Mutating a minibinder against CheC

The target was the chemotaxis protein CheC from Sinobaca.

Target sequence: MNLTIDDRFEDMLKEAANIGSGRAVNSLSLLLGEPVSMKPVQLKVVSFQELMSEYGDKEEVMAASLLPFYGDLEGIVYLLFSQDDINALAGSLIGRSVTMKELETDPYMHSMLMELGNILSGAYISALADFTSLNMQTAAPSAAVDMAVSLWNEGLTYTQETQNEVLFLESEWKSASLPGGTASGRFLFLPDAASFQVLLRSLEEKIND

Starting binder: METEFEREVRELLIEAAWASLQEEVKRVGLSEERVIRLSFAFRFAVRNGGRDPDEVAEEAKRMIRNGEFEEAHRRFLGL

Here is the predicted structure of the unmutated complex.
Amino acid sequence: MNLTIDDRFEDMLKEAANIGSGRAVNSLSLLLGEPVSMKPVQLKVVSFQELMSEYGDKEEVMAASLLPFYGDLEGIVYLLFSQDDINALAGSLIGRSVTMKELETDPYMHSMLMELGNILSGAYISALADFTSLNMQTAAPSAAVDMAVSLWNEGLTYTQETQNEVLFLESEWKSASLPGGTASGRFLFLPDAASFQVLLRSLEEKIND
Amino acid sequence: METEFEREVRELLIEAAWASLQEEVKRVGLSEERVIRLSFAFRFAVRNGGRDPDEVAEEAKRMIRNGEFEEAHRRFLGL
Repeated sequence: MNLTIDDRFEDMLKEAANIGSGRAVNSLSLLLGEPVSMKPVQLKVVSFQELMSEYGDKEEVMAASLLPFYGDLEGIVYLLFSQDDINALAGSLIGRSVTMKELETDPYMHSMLMELGNILSGAYISALADFTSLNMQTAAPSAAVDMAVSLWNEGLTYTQETQNEVLFLESEWKSASLPGGTASGRFLFLPDAASFQVLLRSLEEKIND
Repeated sequence: METEFEREVRELLIEAAWASLQEEVKRVGLSEERVIRLSFAFRFAVRNGGRDPDEVAEEAKRMIRNGEFEEAHRRFLGL
């Protein structure tokens, strides 16, 4: 199935993602006690081959929280961090730095990544459900530290489809200066192909009310 | 060594204890900021301290009931 989005549907999808990421960023700001800003939401439509080639060539290790959602929409939300970004957050949240090895192997540090996912990605999904009036529920988050391409392969398994194209919404945020430095990160909203159709229909109805 | 089943049961117990604590959070009327911060600190304490989720929840209830939110937050984070 080819995922083709015209301009009006693209704008509707970006608005929905902005609602979700806006709520998540607000929750993060409350958690940190400092302002957090967002860049404009990006809709990404890339071939599976381009995605794997791009991330496979970089070999960047990332920390991630993966939150599956289900109900009227199904898919995942990723929350992604570089080493420097997770260090800045850990300094603010738990008073110390962390390494990727600690995030992978130390249950205490691993749980920090899980709790960020629970709070932030949960807020994302809750806000989207409220905005669309769709029934959406979340499973427990998982946390992982791996090469970006490996994290992508895991996430695509949740769509349960082989696709020629991968479509997702990317929201990038940046914190104010924290005691541990400035942090940034990304939300990736990856509904499955059937869910994109449901979401577009729901959003179209809101415009035509 | 913890099996996958045992881990899943522990997560359910943590969420049940959090739900119980949330009833007191609503009764006390904590701000949204404090609810989010307490949620993070509570789960962090239970997972990192190896403490019984119900015991941590009861301690949290007593402290927020007594106006000791900031002390509870610091204690649960080990600060």

All structures and effects on binding described here came from a computer model, not from experiments.

The first step put methionine in place of the binder's Phe40 and asparagine in place of Arg43, both on helix 2. Phe40 had nestled among the target's Leu31, Leu93, Ile94, Met112, Glu115 and Ile119, while Arg43 formed a salt bridge with Glu115. Predicted affinity was lower, so the starting design remained the baseline. The variant could not be placed reliably, but losing a broad aromatic ring from such a greasy patch may have hurt.

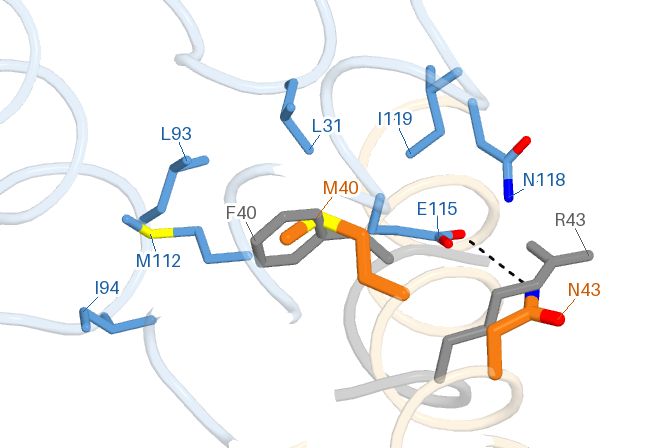
Phe40 to methionine and Arg43 to asparagine, with old side chains gray, new ones orange, and target residues including Leu31, Met112 and Glu115 blue. Throughout, dashed lines are the polar contacts of just the one model drawn; the text counts only contacts that most of the models share.

Next came tryptophan in place of both Arg37 and Phe44 on helix 2, which had touched the target's Leu31 and Ile94, respectively. The calculation disfavored the pair, and it was dropped. No dependable bound structure emerged, so crowding by the bulky rings is only a guess.

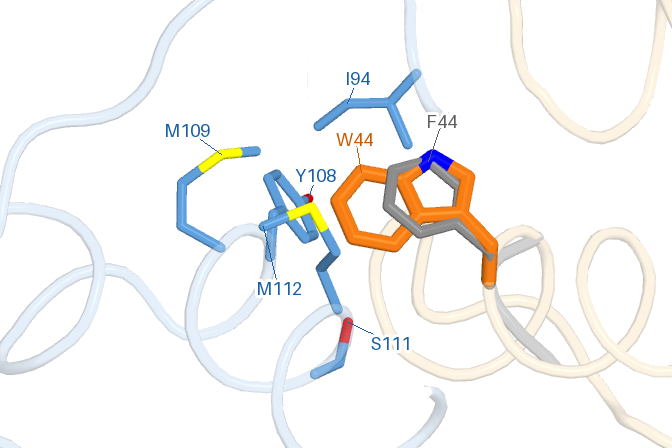
Phe44 to tryptophan, overlaid on the baseline pose near the target's Ile94, Tyr108 and Met112.

The third step tried valine in place of Glu33 and leucine in place of Asn48, at opposite ends of helix 2. Glu33 had rested against the target's Leu30, and Asn48 had hydrogen-bonded to its Tyr108 and Ser111. This variant scored below the baseline. Its position on the target was uncertain, though leucine's side chain cannot supply asparagine's hydrogen bonds.

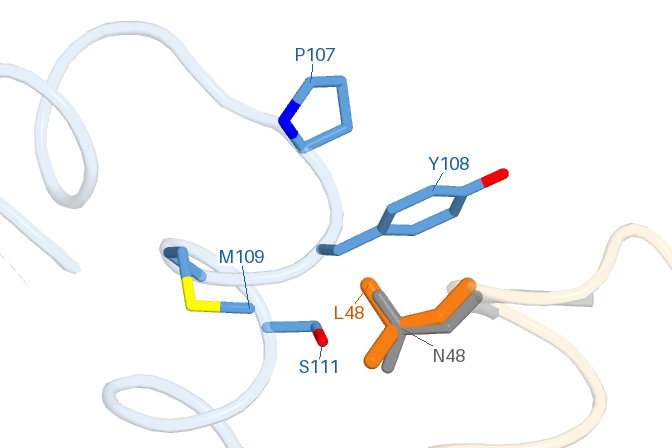
Asn48 to leucine, overlaid on the baseline pose beside the target's Tyr108 and Ser111.

Aspartate in place of Arg43 and serine in place of Asn48 then altered the binder's partners for the target's Glu115, Tyr108 and Ser111. Predicted affinity was essentially unchanged, and the baseline stayed. Asp43 brought a negative charge close to Glu115, while Ser48 kept a hydrogen bond to the Tyr108 backbone but lost the one to Ser111. Unless the mutations offset each other, neither that bond nor the Arg43 salt bridge seems to have been essential.

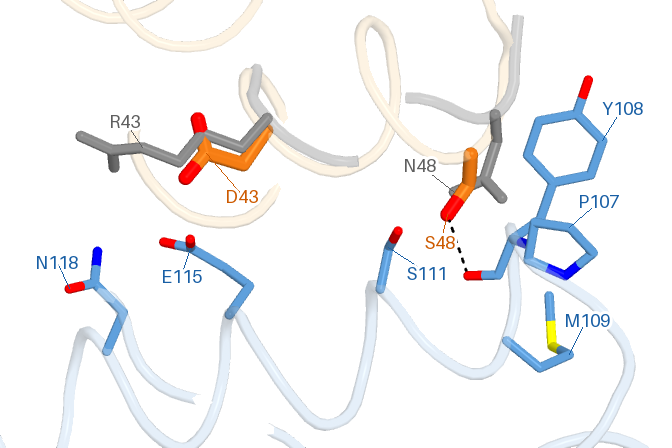
Asn48 to serine and Arg43 to aspartate, with the target's Tyr108, Ser111 and Glu115.

The fifth step put leucine in place of Arg37, a neighbor of the target's Leu31, and lysine in place of Leu79, the binder's terminal residue, which had grazed the target's Ile94 and Gly95. Together they were expected to reduce affinity and were left behind. With no trustworthy model of the complex, the cause stayed unclear.

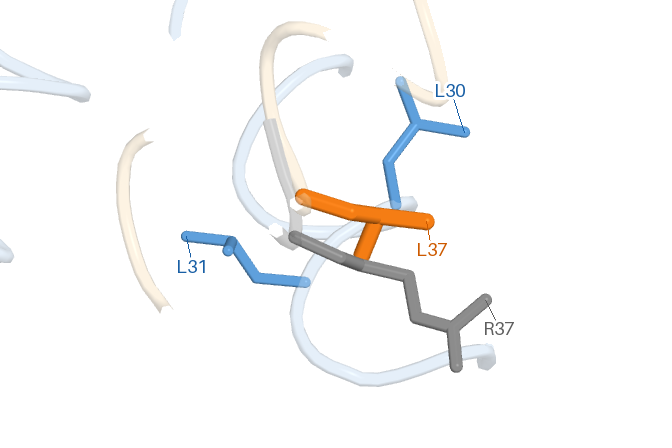
Arg37 to leucine beside the target's Leu30 and Leu31.

Asparagine in place of Ile36 followed, along with methionine in place of Phe40. Ile36 had covered the target's Ser27, Leu30 and Leu31, one helical turn from Phe40 and its largely nonpolar patch. The combination was predicted to destabilize the complex and was discarded. No clear binding arrangement was found. Reduced hydrophobic contact is a plausible cause, although neither mutation was tested alone.

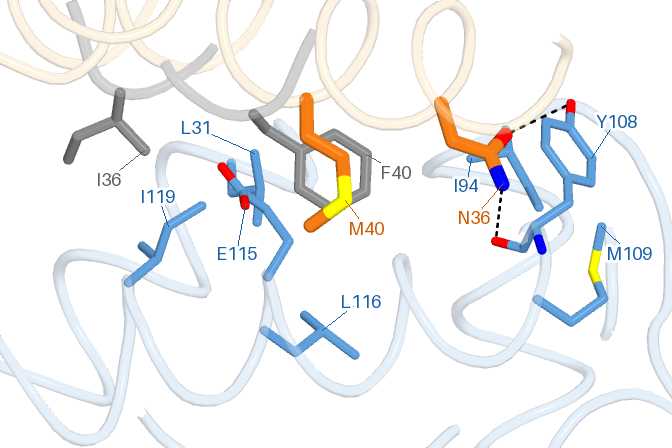
Phe40 to methionine and Ile36 to asparagine, with the target's Leu31, Ile94 and Ile119.

The seventh step introduced isoleucine in place of Arg43 and methionine in place of Phe44, whose target partners had been Glu115 and Ile94, respectively. Predicted affinity was higher, and this became the baseline. Ile43 still touched Glu115, while Met44 lay against the target's Tyr108, Ser111 and Met112. The salt bridges from binder positions 43 and 47 both disappeared, so the flexible methionine's fit may have outweighed their loss.

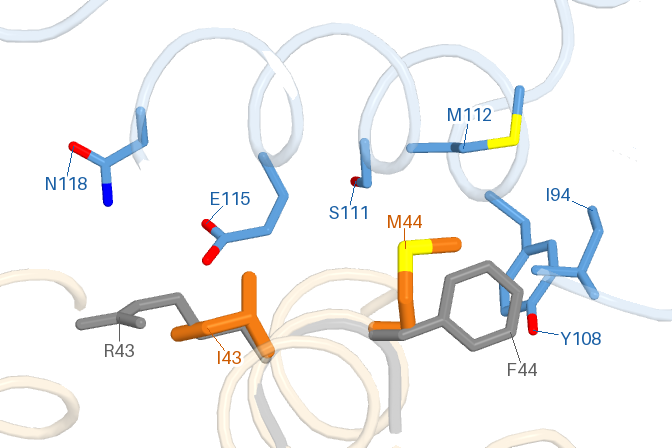
Phe44 to methionine and Arg43 to isoleucine, with the target's Ile94, Tyr108, Met112 and Glu115.

On that design, glutamine went in place of Glu33, next to the target's Leu30, and arginine returned in place of Ile43, next to its Glu115. The calculation favored the pair, and both were carried forward. Gln33 added a hydrogen bond to the Leu30 backbone, Arg43 leaned on Glu115, and the binder's Arg47 regained its salt bridge. Unlike glutamate, glutamine can donate a hydrogen bond to a backbone carbonyl, which may have helped alongside the restored charge pairing.

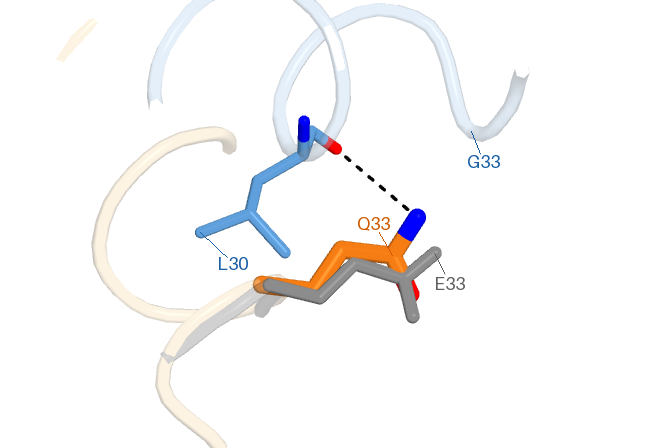
Glu33 to glutamine near the target's Leu30 and Gly33.

The ninth step put valine in place of Ile36, which had touched the target's Ser27, Leu30 and Leu31, and arginine in place of Ser39, a helix 2 residue with no consistent partner. The variant scored far above the baseline and replaced it. Val36 kept both leucine contacts, and Arg39 only brushed the target's Asn118 and Ile119. On binder helix 1, however, Arg7 and Glu8 now reached the target's Ala140, with Glu8 hydrogen-bonding to its backbone. Engaging another helix could explain the gain, though the credit cannot be divided between the mutations.

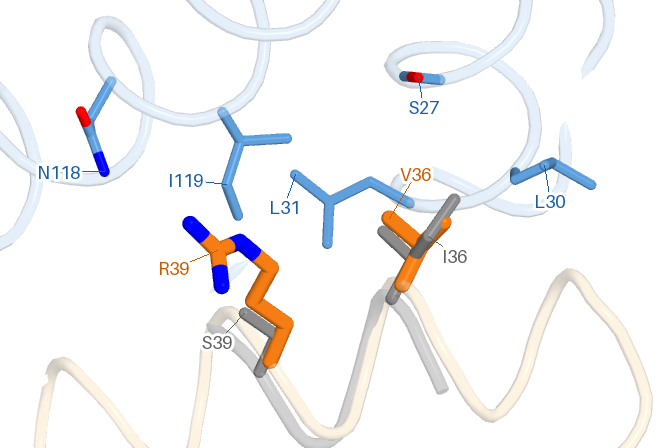
Ile36 to valine and Ser39 to arginine, with the target's Leu30, Leu31, Asn118 and Ile119.

Leucine in place of Asn48 was then paired with arginine in place of Leu79. Asn48 had hydrogen-bonded to the target's Tyr108 backbone, and Leu79 had rested on its Ile94. Predicted affinity was much lower, so the baseline held. Both new residues kept those neighbors, but the hydrogen bond vanished, as did the contact between binder Arg7 and target Ala140. Losing a polar anchor and putting charge beside a nonpolar residue could each have been costly.

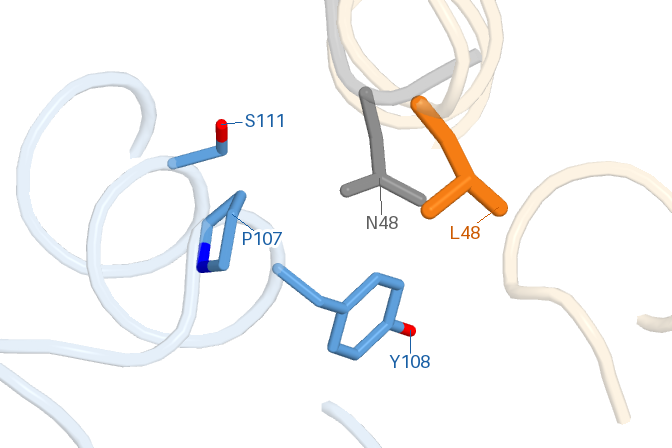
Asn48 to leucine beside the target's Pro107, Tyr108 and Ser111.

The eleventh step used valine in place of Gln33, which had bonded to the target's Leu30 backbone, and isoleucine in place of Arg47, which had touched its Met114 and paired with Glu115. The calculation strongly disfavored this variant, and it was set aside. Both shorter side chains only skimmed the target, and binder Glu8 let go of Ala140. A new hydrogen bond from binder Arg37 to the target's Leu31 backbone apparently could not offset the lost polar contacts.

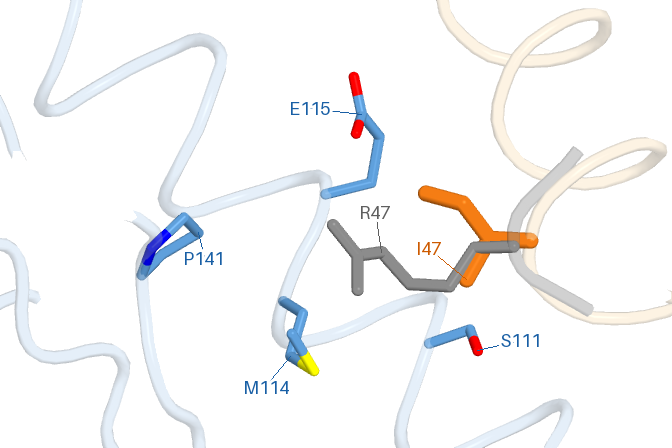
Arg47 to isoleucine, with the target's Ser111, Met114 and Glu115.

Next, aspartate went in place of Glu15, a helix 1 residue without lasting target contact, and isoleucine in place of Met44, which had touched the target's Tyr108, Ser111, Met112 and Glu115. The pair was expected to reduce affinity sharply and was not kept. Ile44 missed Ser111, and the binder's Glu8, Glu11 and Arg47 also lost contacts. A shorter, branched side chain may have fitted poorly, although Asp15 could have contributed, since aspartate tends to weaken helices.

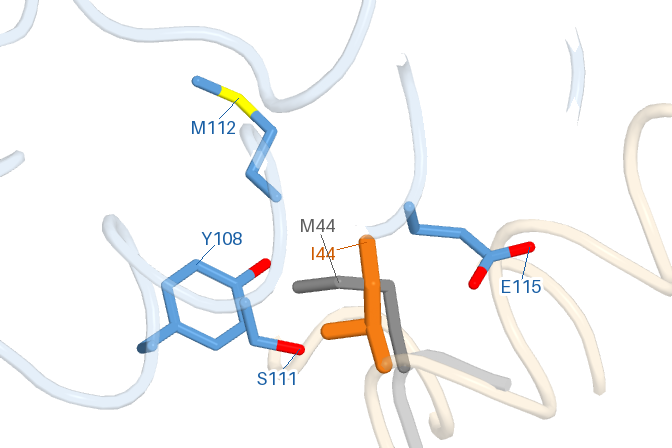
Met44 to isoleucine among the target's Tyr108, Ser111, Met112 and Glu115.

The thirteenth step put tyrosine in place of Gln33 and isoleucine in place of Asn48, replacing the amides bonded to the target backbone at Leu30 and Tyr108. It scored far below the baseline, which stood. The bound geometry was unresolved, so loss of those bonds is only a likely explanation.

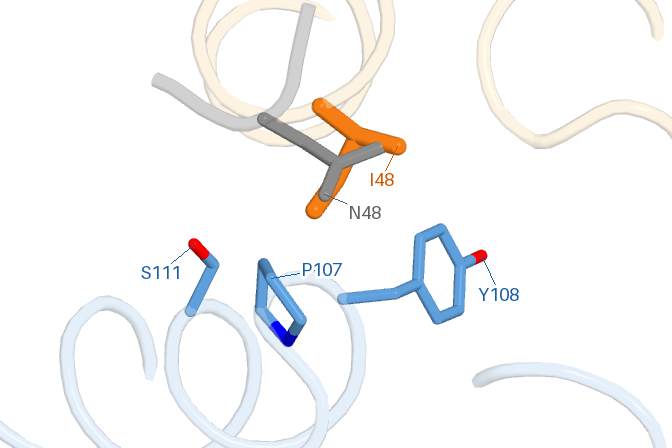
Asn48 to isoleucine near the target's Pro107, Tyr108 and Ser111.

Glutamine in place of Glu8 and asparagine in place of Gln33 then changed residues that had hydrogen-bonded to the target backbone at Ala140 and Leu30. They were predicted to destabilize the complex greatly, and neither was retained. Gln8 lost steady contact, while Asn33 kept its bond but no longer sat snugly against Leu30. These losses seemingly outweighed new hydrogen bonds from binder Arg7 to Ala140, and from binder Arg39 and Arg43 to the target's Asn118.

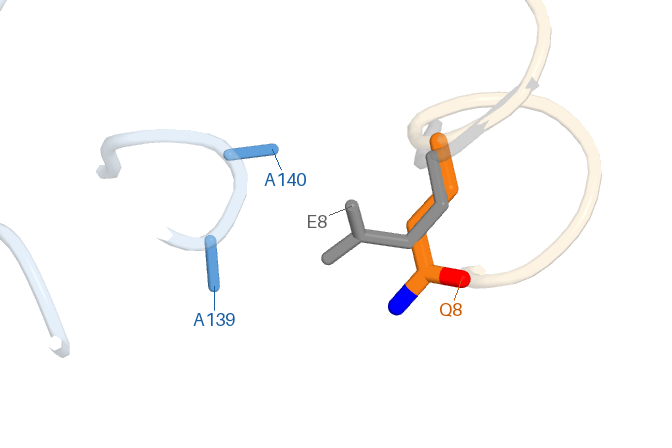
Glu8 to glutamine beside the target's Ala139 and Ala140.

The fifteenth step tried methionine in place of Gln33, the partner of the target's Leu30, and serine in place of Leu77 on helix 4, whose backbone had hydrogen-bonded to the target's Tyr108. Predicted affinity was far lower, leaving the baseline intact. No reliable complex showed why, though methionine lacks glutamine's hydrogen bond donor.

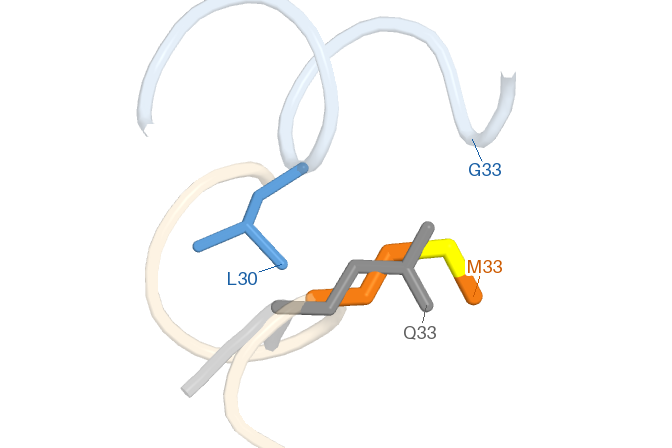
Gln33 to methionine near the target's Leu30 and Gly33.

The best design overall came from the ninth step. It carried Gln33, Val36, Arg39 and Met44, and scored far above the starting binder.

Final binder: METEFEREVRELLIEAAWASLQEEVKRVGLSEQRVVRLRFAFRMAVRNGGRDPDEVAEEAKRMIRNGEFEEAHRRFLGL

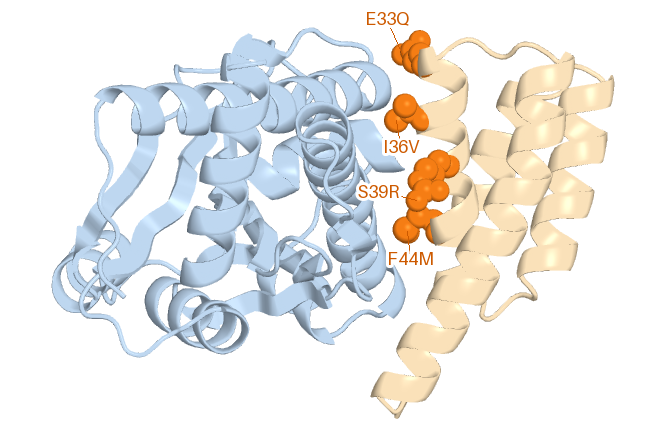
The final complex, with the target pale blue, the binder pale orange, and side chains that differ from the start as orange spheres.

Against CheC, the predictions favor a binder helix with a hydrophobic middle and polar anchors at its ends. In the middle, Val36 meets the target's Leu30 and Leu31, aromatic Phe40 fills the patch around Leu93, Leu116 and Ile119, and flexible Met44 lies along Tyr108, Ser111 and Met112. At the ends, binder Gln33 and a small polar residue at 48 hydrogen-bond to the target backbone. Binder Arg43 and Arg47 pair with the target's Glu115, though position 43 appears tolerant. Val36 and Arg39 are favored together, and with them helix 1 reaches the target's Ala140 and Pro141 through Arg7, Glu8 and Glu11.

The predictions argue against nonpolar residues at 48, methionine at 40, isoleucine at 44 or 47, and replacing Gln33 or Glu8. Because mutations always came in pairs, each of these single-position preferences remains an inference.